Interviewer: The target is a transposable element protein from Prunus: MEQSGSKTSHAEKPEKLKGTDFKRRFLDFKMVDSKPVVKQVEDLQKIIHEILAEGMKINESFQVAFLIEKLPQNWKEFKSYLKHKRKEMSMEDLIIRLRIKEDN

The starting antibody Fv, numbered sequentially along each chain, is: VH: EVQLVQSGGDLVQPGGSLRLSCAVSGFTVSEYHMTWVRQAPGRGLEWVSLIWNDGNTYYADSVKGRFTISRDNSKNTLYLQMNSLRVEDTAVYYCARGFGDDRLPQLLLYWGQGTLVTVSS VL: DIQMTQSPSALSASVGDRVTITCQASQDINKQLNWYQQKPGKAPKLLIYDASKLRTGVPSRFSGGGSGTDFTFTISSLQPEDIATYYCHQGYSSRSTFGQGTKVELK

Co-folded model of the target and the binder:
Amino acid sequence: MEQSGSKTSHAEKPEKLKGTDFKRRFLDFKMVDSKPVVKQVEDLQKIIHEILAEGMKINESFQVAFLIEKLPQNWKEFKSYLKHKRKEMSMEDLIIRLRIKEDN
Amino acid sequence: EVQLVQSGGDLVQPGGSLRLSCAVSGFTVSEYHMTWVRQAPGRGLEWVSLIWNDGNTYYADSVKGRFTISRDNSKNTLYLQMNSLRVEDTAVYYCARGFGDDRLPQLLLYWGQGTLVTVSS
Amino acid sequence: DIQMTQSPSALSASVGDRVTITCQASQDINKQLNWYQQKPGKAPKLLIYDASKLRTGVPSRFSGGGSGTDFTFTISSLQPEDIATYYCHQGYSSRSTFGQGTKVELK
């Protein structure tokens, strides 16, 4: 009966540990082809907002680069195009490009 | 943080000249198309001039031959040189940043605060 | 140049009213139409781009639609802070053009 001996402990998480779960969600974040890119970007932005609210500083150019790298496989050609632009692109600039691309 | 800070507005006589400046930060002035838009007192918005990121320039017919749009990358600044000024050039002048991207429509995402040019005797 | 005709030139409405502004282009501009809000003494602000796309941070009571030559801008429930002049703008041509504006006032 090895399964009953290996069950995960159910523990109540302290308030500080909620922020740790949020950082793990950021590291594990992935986009899929089956969902609209704009919706998945909104999910990532929520995660980034919570990290910044905990006092961690993530510069905007890193956020832009991270989002571009996370674009799903069916956007591979557009991802390559965006990599040539990313140096001088704000998050707002990136979001506008993604929204227009997804409609087309 | 994107900012467009304008200067150079003044009172000038007809036939005079004036150079408007738009100092930008948060982006490189040559990587986006840059636009001048003006608004005469009590009137609507009027496009004046555009410089594409590749350096191509366009002008409204009302200012062509008198106005020159330019930029200085070392100062990260957009300019509008206005010559042979007329009373009808009296307006608040805005600089604005578009996208320098042939895959996107033109839109004016960030605007300067505006500067008043008054042409009168 | 592409002519942009807005209608109406002015309107009055009460708080909570639905407000609709139309914009007609003199030629097909696809969806390359933007809407700006301008309050007295302030620079214009982009609200809607590509006919129907809301700029981040713009309240959801604002919406836009249309394509080709006929476009609409709607405020679903007018608020006091929405009192402004609104401009359509075609981004199709290098020589972009604005509509003449629509002044929205409280009744």

Designer: All structures and binding outcomes here come from predicted complexes and how their interfaces are rated, not from measurement.

Interviewer: The first mutant is heavy F99L with light K53Y/G91R/R95H. Heavy F99 rests on target D93, I96 and R97, and light K53 forms a salt bridge with target D103. The other two make no steady contact.

Designer: It is computed to be unfavorable. Heavy L99 keeps the same partners, but light Y53 trades the salt bridge for a hydrogen bond, and heavy L104, P105 and L109 each lose a contact. The lost charge pairing may matter, though four changes cloud the cause.

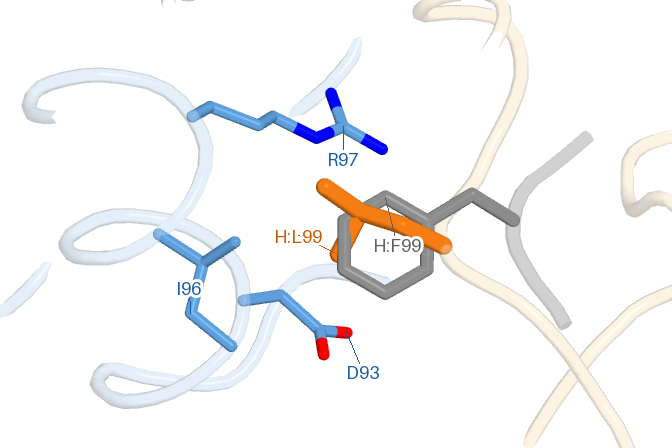
Heavy F99L beside target D93, I96 and R97, with the old side chain gray, the new one orange and target residues blue. Here and below, any dashes link polar atoms that lie close in one sampled model; a bond that most other predictions lack is treated as absent in the text.

Interviewer: What about heavy N53D/F99L? N53, in CDR-H2, has no steady partner.

Designer: That is computed to be neutral, so the baseline stays. Heavy D53 pairs with target K85, while L99 lies against target I96 and makes a backbone hydrogen bond to target R97. Heavy E31 loses target E88, so gains and losses may cancel.

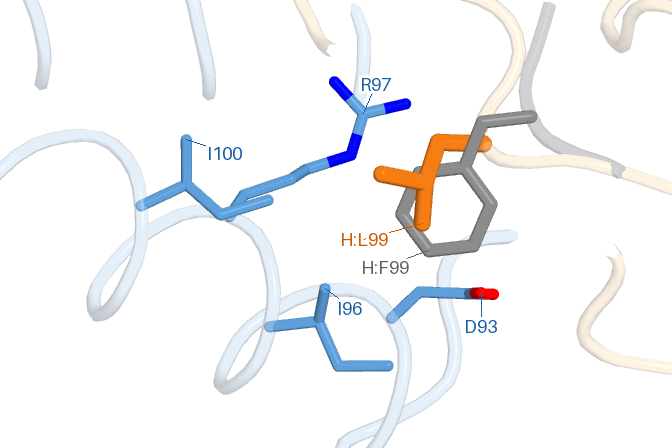
Heavy F99L with target D93, I96, R97 and I100.

Interviewer: Suppose that pair is joined by heavy Y32F and light T56V. Y32 hydrogen-bonds to target D93 and the E88 backbone, and T56 grazes target I95.

Designer: This is computed to be favorable, and all four changes enter the baseline. Heavy D53 now pairs with target K87, while heavy F32 and light V56 only brush the target. Comparison with the previous mutant points to one or both additions, but their contacts don't explain the gain.

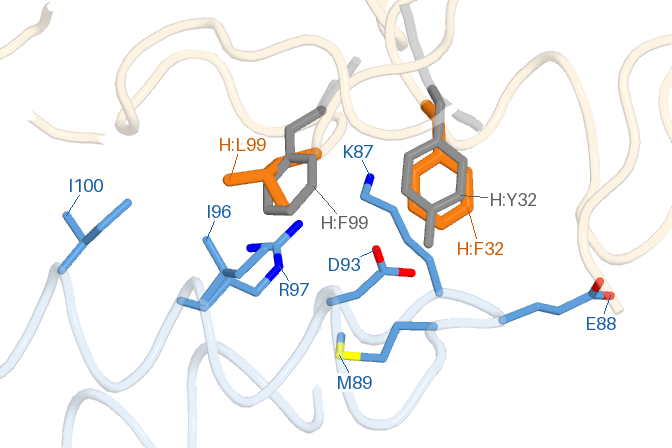
Heavy F99L and Y32F near target E88, D93, I96 and R97.

Interviewer: Next is heavy L99Y with light R55K. L99 holds target I96 and R97, and R55 forms a salt bridge with target E92.

Designer: The pair is computed to be strongly unfavorable. Heavy Y99 touches more of the target and light K55 keeps the bridge, but heavy Y110 loses its hydrogen bond to target E92. Lysine may organize that site less well than arginine's broad guanidinium group.

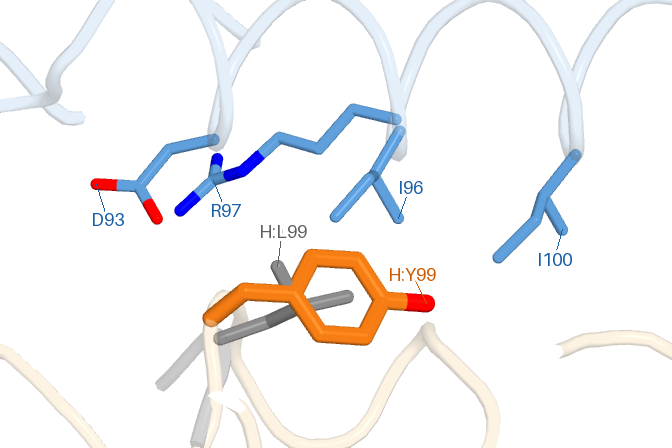
Heavy L99Y among target D93, I96, R97 and I100.

Interviewer: And heavy L99Y with light Y49K? Framework Y49 covers target I96 and I100 and hydrogen-bonds to target R99.

Designer: Again the result is computed to be strongly unfavorable, with no reliable binding pose. Lysine would replace a ring over hydrophobic residues with a positive charge near an arginine, although heavy Y99 could share the blame.

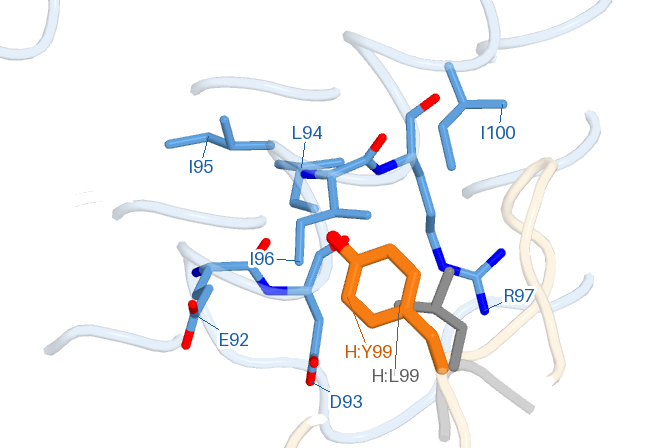
Heavy L99Y laid onto the baseline pose, near target D93, I96 and R97.

Interviewer: What if those two residues, which both touch target I96, shrink to give heavy L99G with light Y49T?

Designer: Shrinking them is computed to be highly unfavorable, and the antibody's placement becomes uncertain. Both changes probably strip cover from target I96.

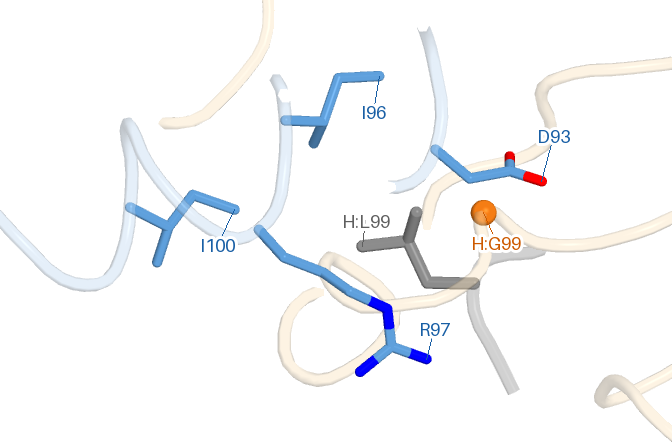
Heavy L99G laid onto the baseline pose, beside target D93, I96, R97 and I100.

Interviewer: How about heavy L99W with light R55Y, replacing the partners of target I96 and E92 with rings?

Designer: They are computed to be very unfavorable together, leaving no trustworthy pose. Tyrosine cannot supply the salt bridge, and tryptophan may be too bulky for a spot that accepts leucine or phenylalanine.

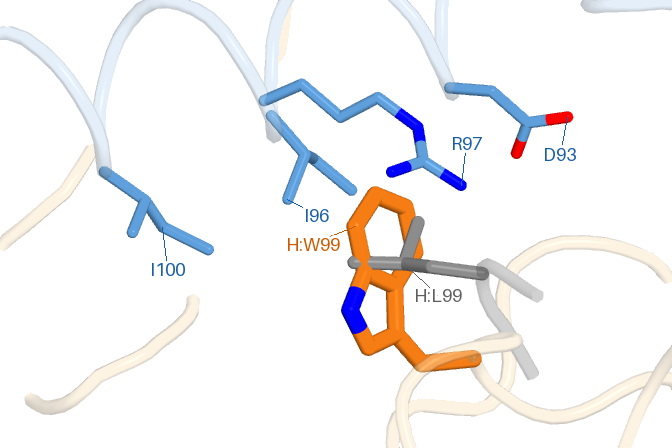
Heavy L99W with target D93, I96, R97 and I100.

Interviewer: Now take heavy H33Q/L107I. H33 has no steady target contact, and L107 only skims target I96 and I100.

Designer: This mutant is computed to be favorable and becomes the baseline. Q33 still has no partner and I107 skims the same two, so the contacts offer no explanation. An effect on loop shape is possible.

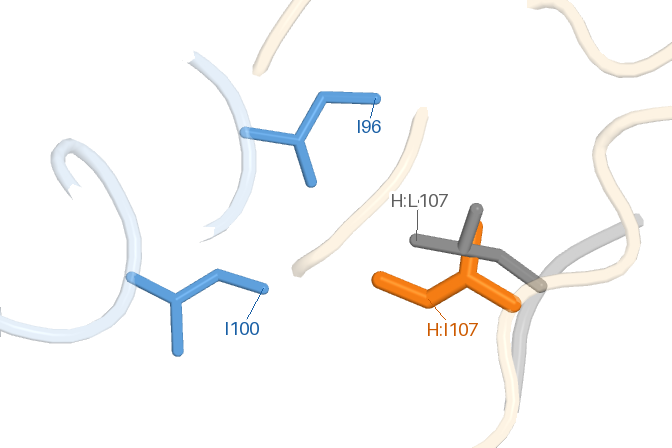
Heavy L107I near target I96 and I100.

Interviewer: Then comes heavy F32M/D101E. In this baseline, F32 leans on target E88, while D101 hydrogen-bonds to target Y81 and pairs with target K85.

Designer: It is computed to be unfavorable. Heavy E101 keeps those partners and adds a salt bridge to target R97, but M32 hardly reaches the target. Lost ring packing, or the cost of ordering two more flexible side chains, may outweigh the added bridge.

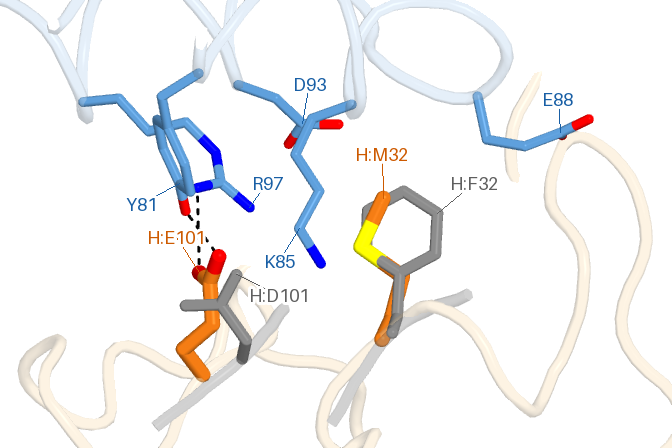
Heavy D101E and F32M with target Y81, K85, E88, D93 and R97.

Interviewer: What of heavy T28S/Y110I with light Y49W/R55L? T28 hydrogen-bonds to target E88, Y110 and R55 both hold target E92, and Y49 meets target I96 and R99.

Designer: The combination is computed to be strongly unfavorable, and no dependable pose emerges. Both polar partners of target E92 become hydrophobic, which plausibly strands its charge, though no change is isolated.

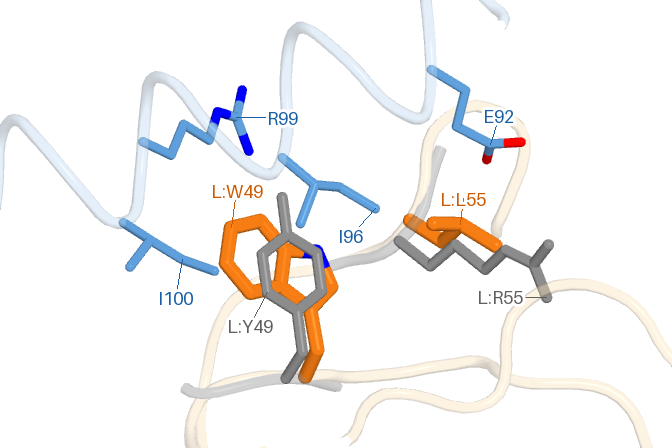
Light Y49W and R55L near target E92, I96, R99 and I100.

Interviewer: Consider heavy G100Y with light R55Y. G100 just brushes target R97, and R55 has its bridge to target E92.

Designer: That is computed to be unfavorable by a wide margin. Heavy Y100 reaches target K85, K87, M89 and R97, but heavy F32, L99 and P105 each lose a contact. Light Y55 hydrogen-bonds to target E92 without balancing its charge. Either that or a displaced CDR-H3 could be responsible.

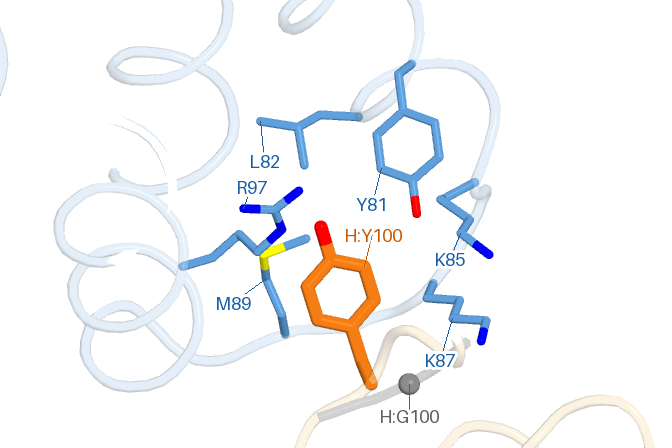
Heavy G100Y among target Y81, K85, K87, M89 and R97.

Interviewer: And heavy D102K/L104F? In CDR-H3, D102 has no steady partner and L104 rests on target R97.

Designer: Computed to be favorable, this pair joins the baseline. Heavy F104 spreads across target F78, Y81, R97 and I100, and light K31 gains a salt bridge to target D103. The ring likely suits that aromatic patch, though heavy K102 could help without a direct contact.

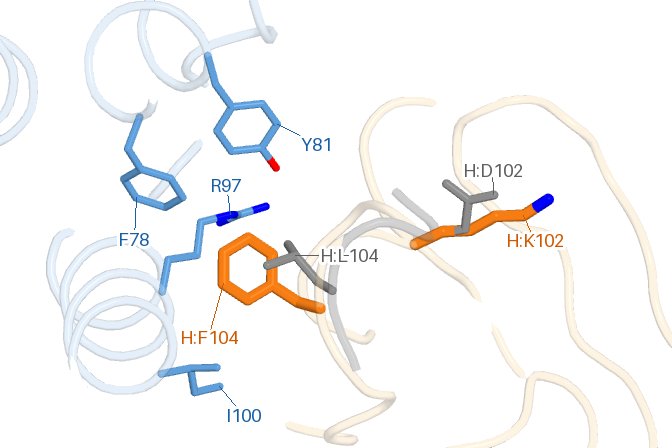
Heavy L104F and D102K, shown with target F78, Y81, R97 and I100.

Interviewer: What happens with heavy P105T/L109Q? P105 sits against target I100, and L109 against target I96.

Designer: The mutant is computed to be highly unfavorable. Heavy Q109 stays on I96 and hydrogen-bonds to target D93, and heavy E31 gains target K85, but T105 scarcely touches I100. Polar side chains probably suit these isoleucines poorly, and losing proline may loosen the loop.

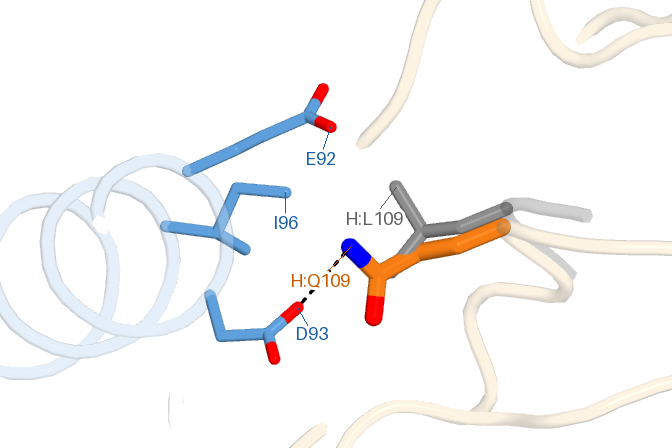
Heavy L109Q beside target E92, D93 and I96.

Interviewer: Next, heavy E31K/L99V/D101L with light D50Y. E31 touches target E88, L99 holds target I96 and R97, D101 hydrogen-bonds to target Y81, and D50 lies near the like-charged target D103.

Designer: These are computed to be very unfavorable, with the pose unresolved. Any relief of repulsion may be outweighed by losing the Y81 bond and shortening heavy L99, but the causes can't be separated.

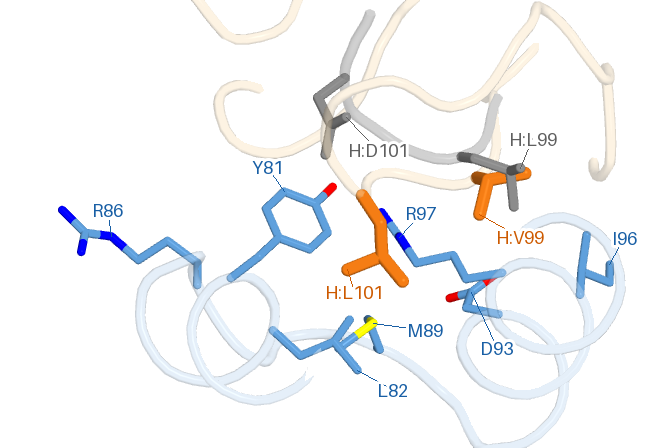
Heavy D101L and L99V laid onto the baseline pose, near target Y81, I96 and R97.

Interviewer: How does heavy T28M with light V56K fare? T28 hydrogen-bonds to target E88, and V56 grazes target E92.

Designer: It is computed to be neutral, and the baseline stands. Heavy M28 loses steady contact, while light K56 still only grazes E92. The E88 bonds seem dispensable, unless the lysine compensates.

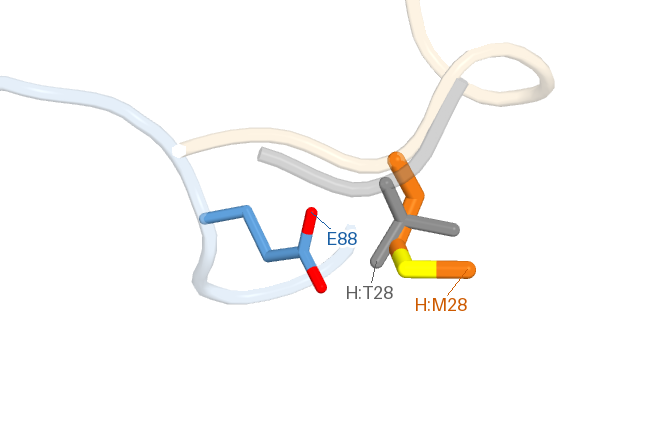
Heavy T28M near target E88.

Interviewer: And heavy F104G with light R55K? F104 covers target F78, Y81, R97 and I100, and R55 pairs with target E92.

Designer: This is computed to be strongly unfavorable. Glycine leaves the patch, and light K31 loses its bridge to target D103. Light K55 keeps its own, but heavy Y110 releases target E92, as in the earlier R55K mutant. Both changes plausibly contribute.

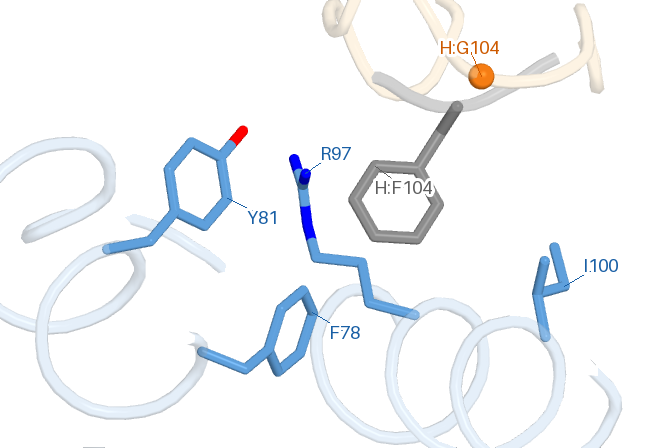
Heavy F104G with target F78, Y81, R97 and I100.

Interviewer: Which design comes out best overall?

Designer: The one carrying heavy Y32F/H33Q/N53D/F99L/D102K/L104F/L107I and light T56V. It is computed to be far more favorable than the start, with a confidently predicted interface: VH: EVQLVQSGGDLVQPGGSLRLSCAVSGFTVSEFQMTWVRQAPGRGLEWVSLIWDDGNTYYADSVKGRFTISRDNSKNTLYLQMNSLRVEDTAVYYCARGLGDKRFPQILLYWGQGTLVTVSS VL: DIQMTQSPSALSASVGDRVTITCQASQDINKQLNWYQQKPGKAPKLLIYDASKLRVGVPSRFSGGGSGTDFTFTISSLQPEDIATYYCHQGYSSRSTFGQGTKVELK

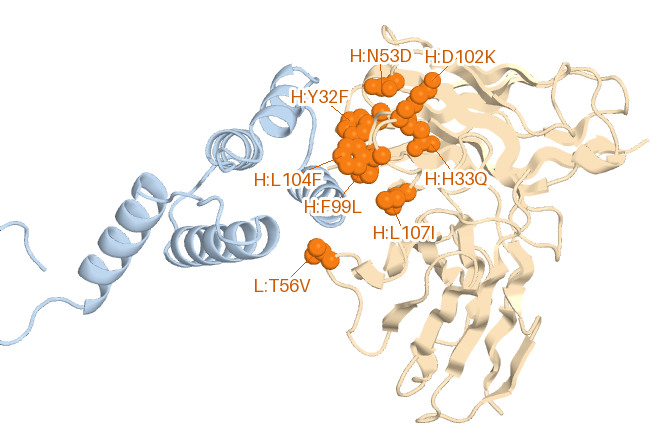
The final complex, with the target pale blue, the binder pale orange and side chains that differ from the start as orange spheres.

Interviewer: So what does this target want from a binder?

Designer: The predictions favor hydrophobic cover on its helices: heavy L99, heavy L109 and light Y49 on target I96, heavy P105 on target I100, and an aromatic ring at heavy 104 against target F78 and Y81.

Around that, they favor complementary charges and hydrogen bonds. Light R55 and heavy Y110 hold target E92, heavy R97 meets target D93, and light K31 and K53 meet target D103. Heavy D53 pairs with target K85, and heavy D101 bonds to target Y81. Heavy 28 looks more tolerant.

They argue against replacing light R55 or Y49, enlarging heavy G100, putting tyrosine, tryptophan or small residues at heavy 99, and making heavy 105 and 109 polar. Because every mutant combines changes, these preferences remain inferences. Added contacts alone are a poor guide, as several mutants gain them and are still computed to be unfavorable.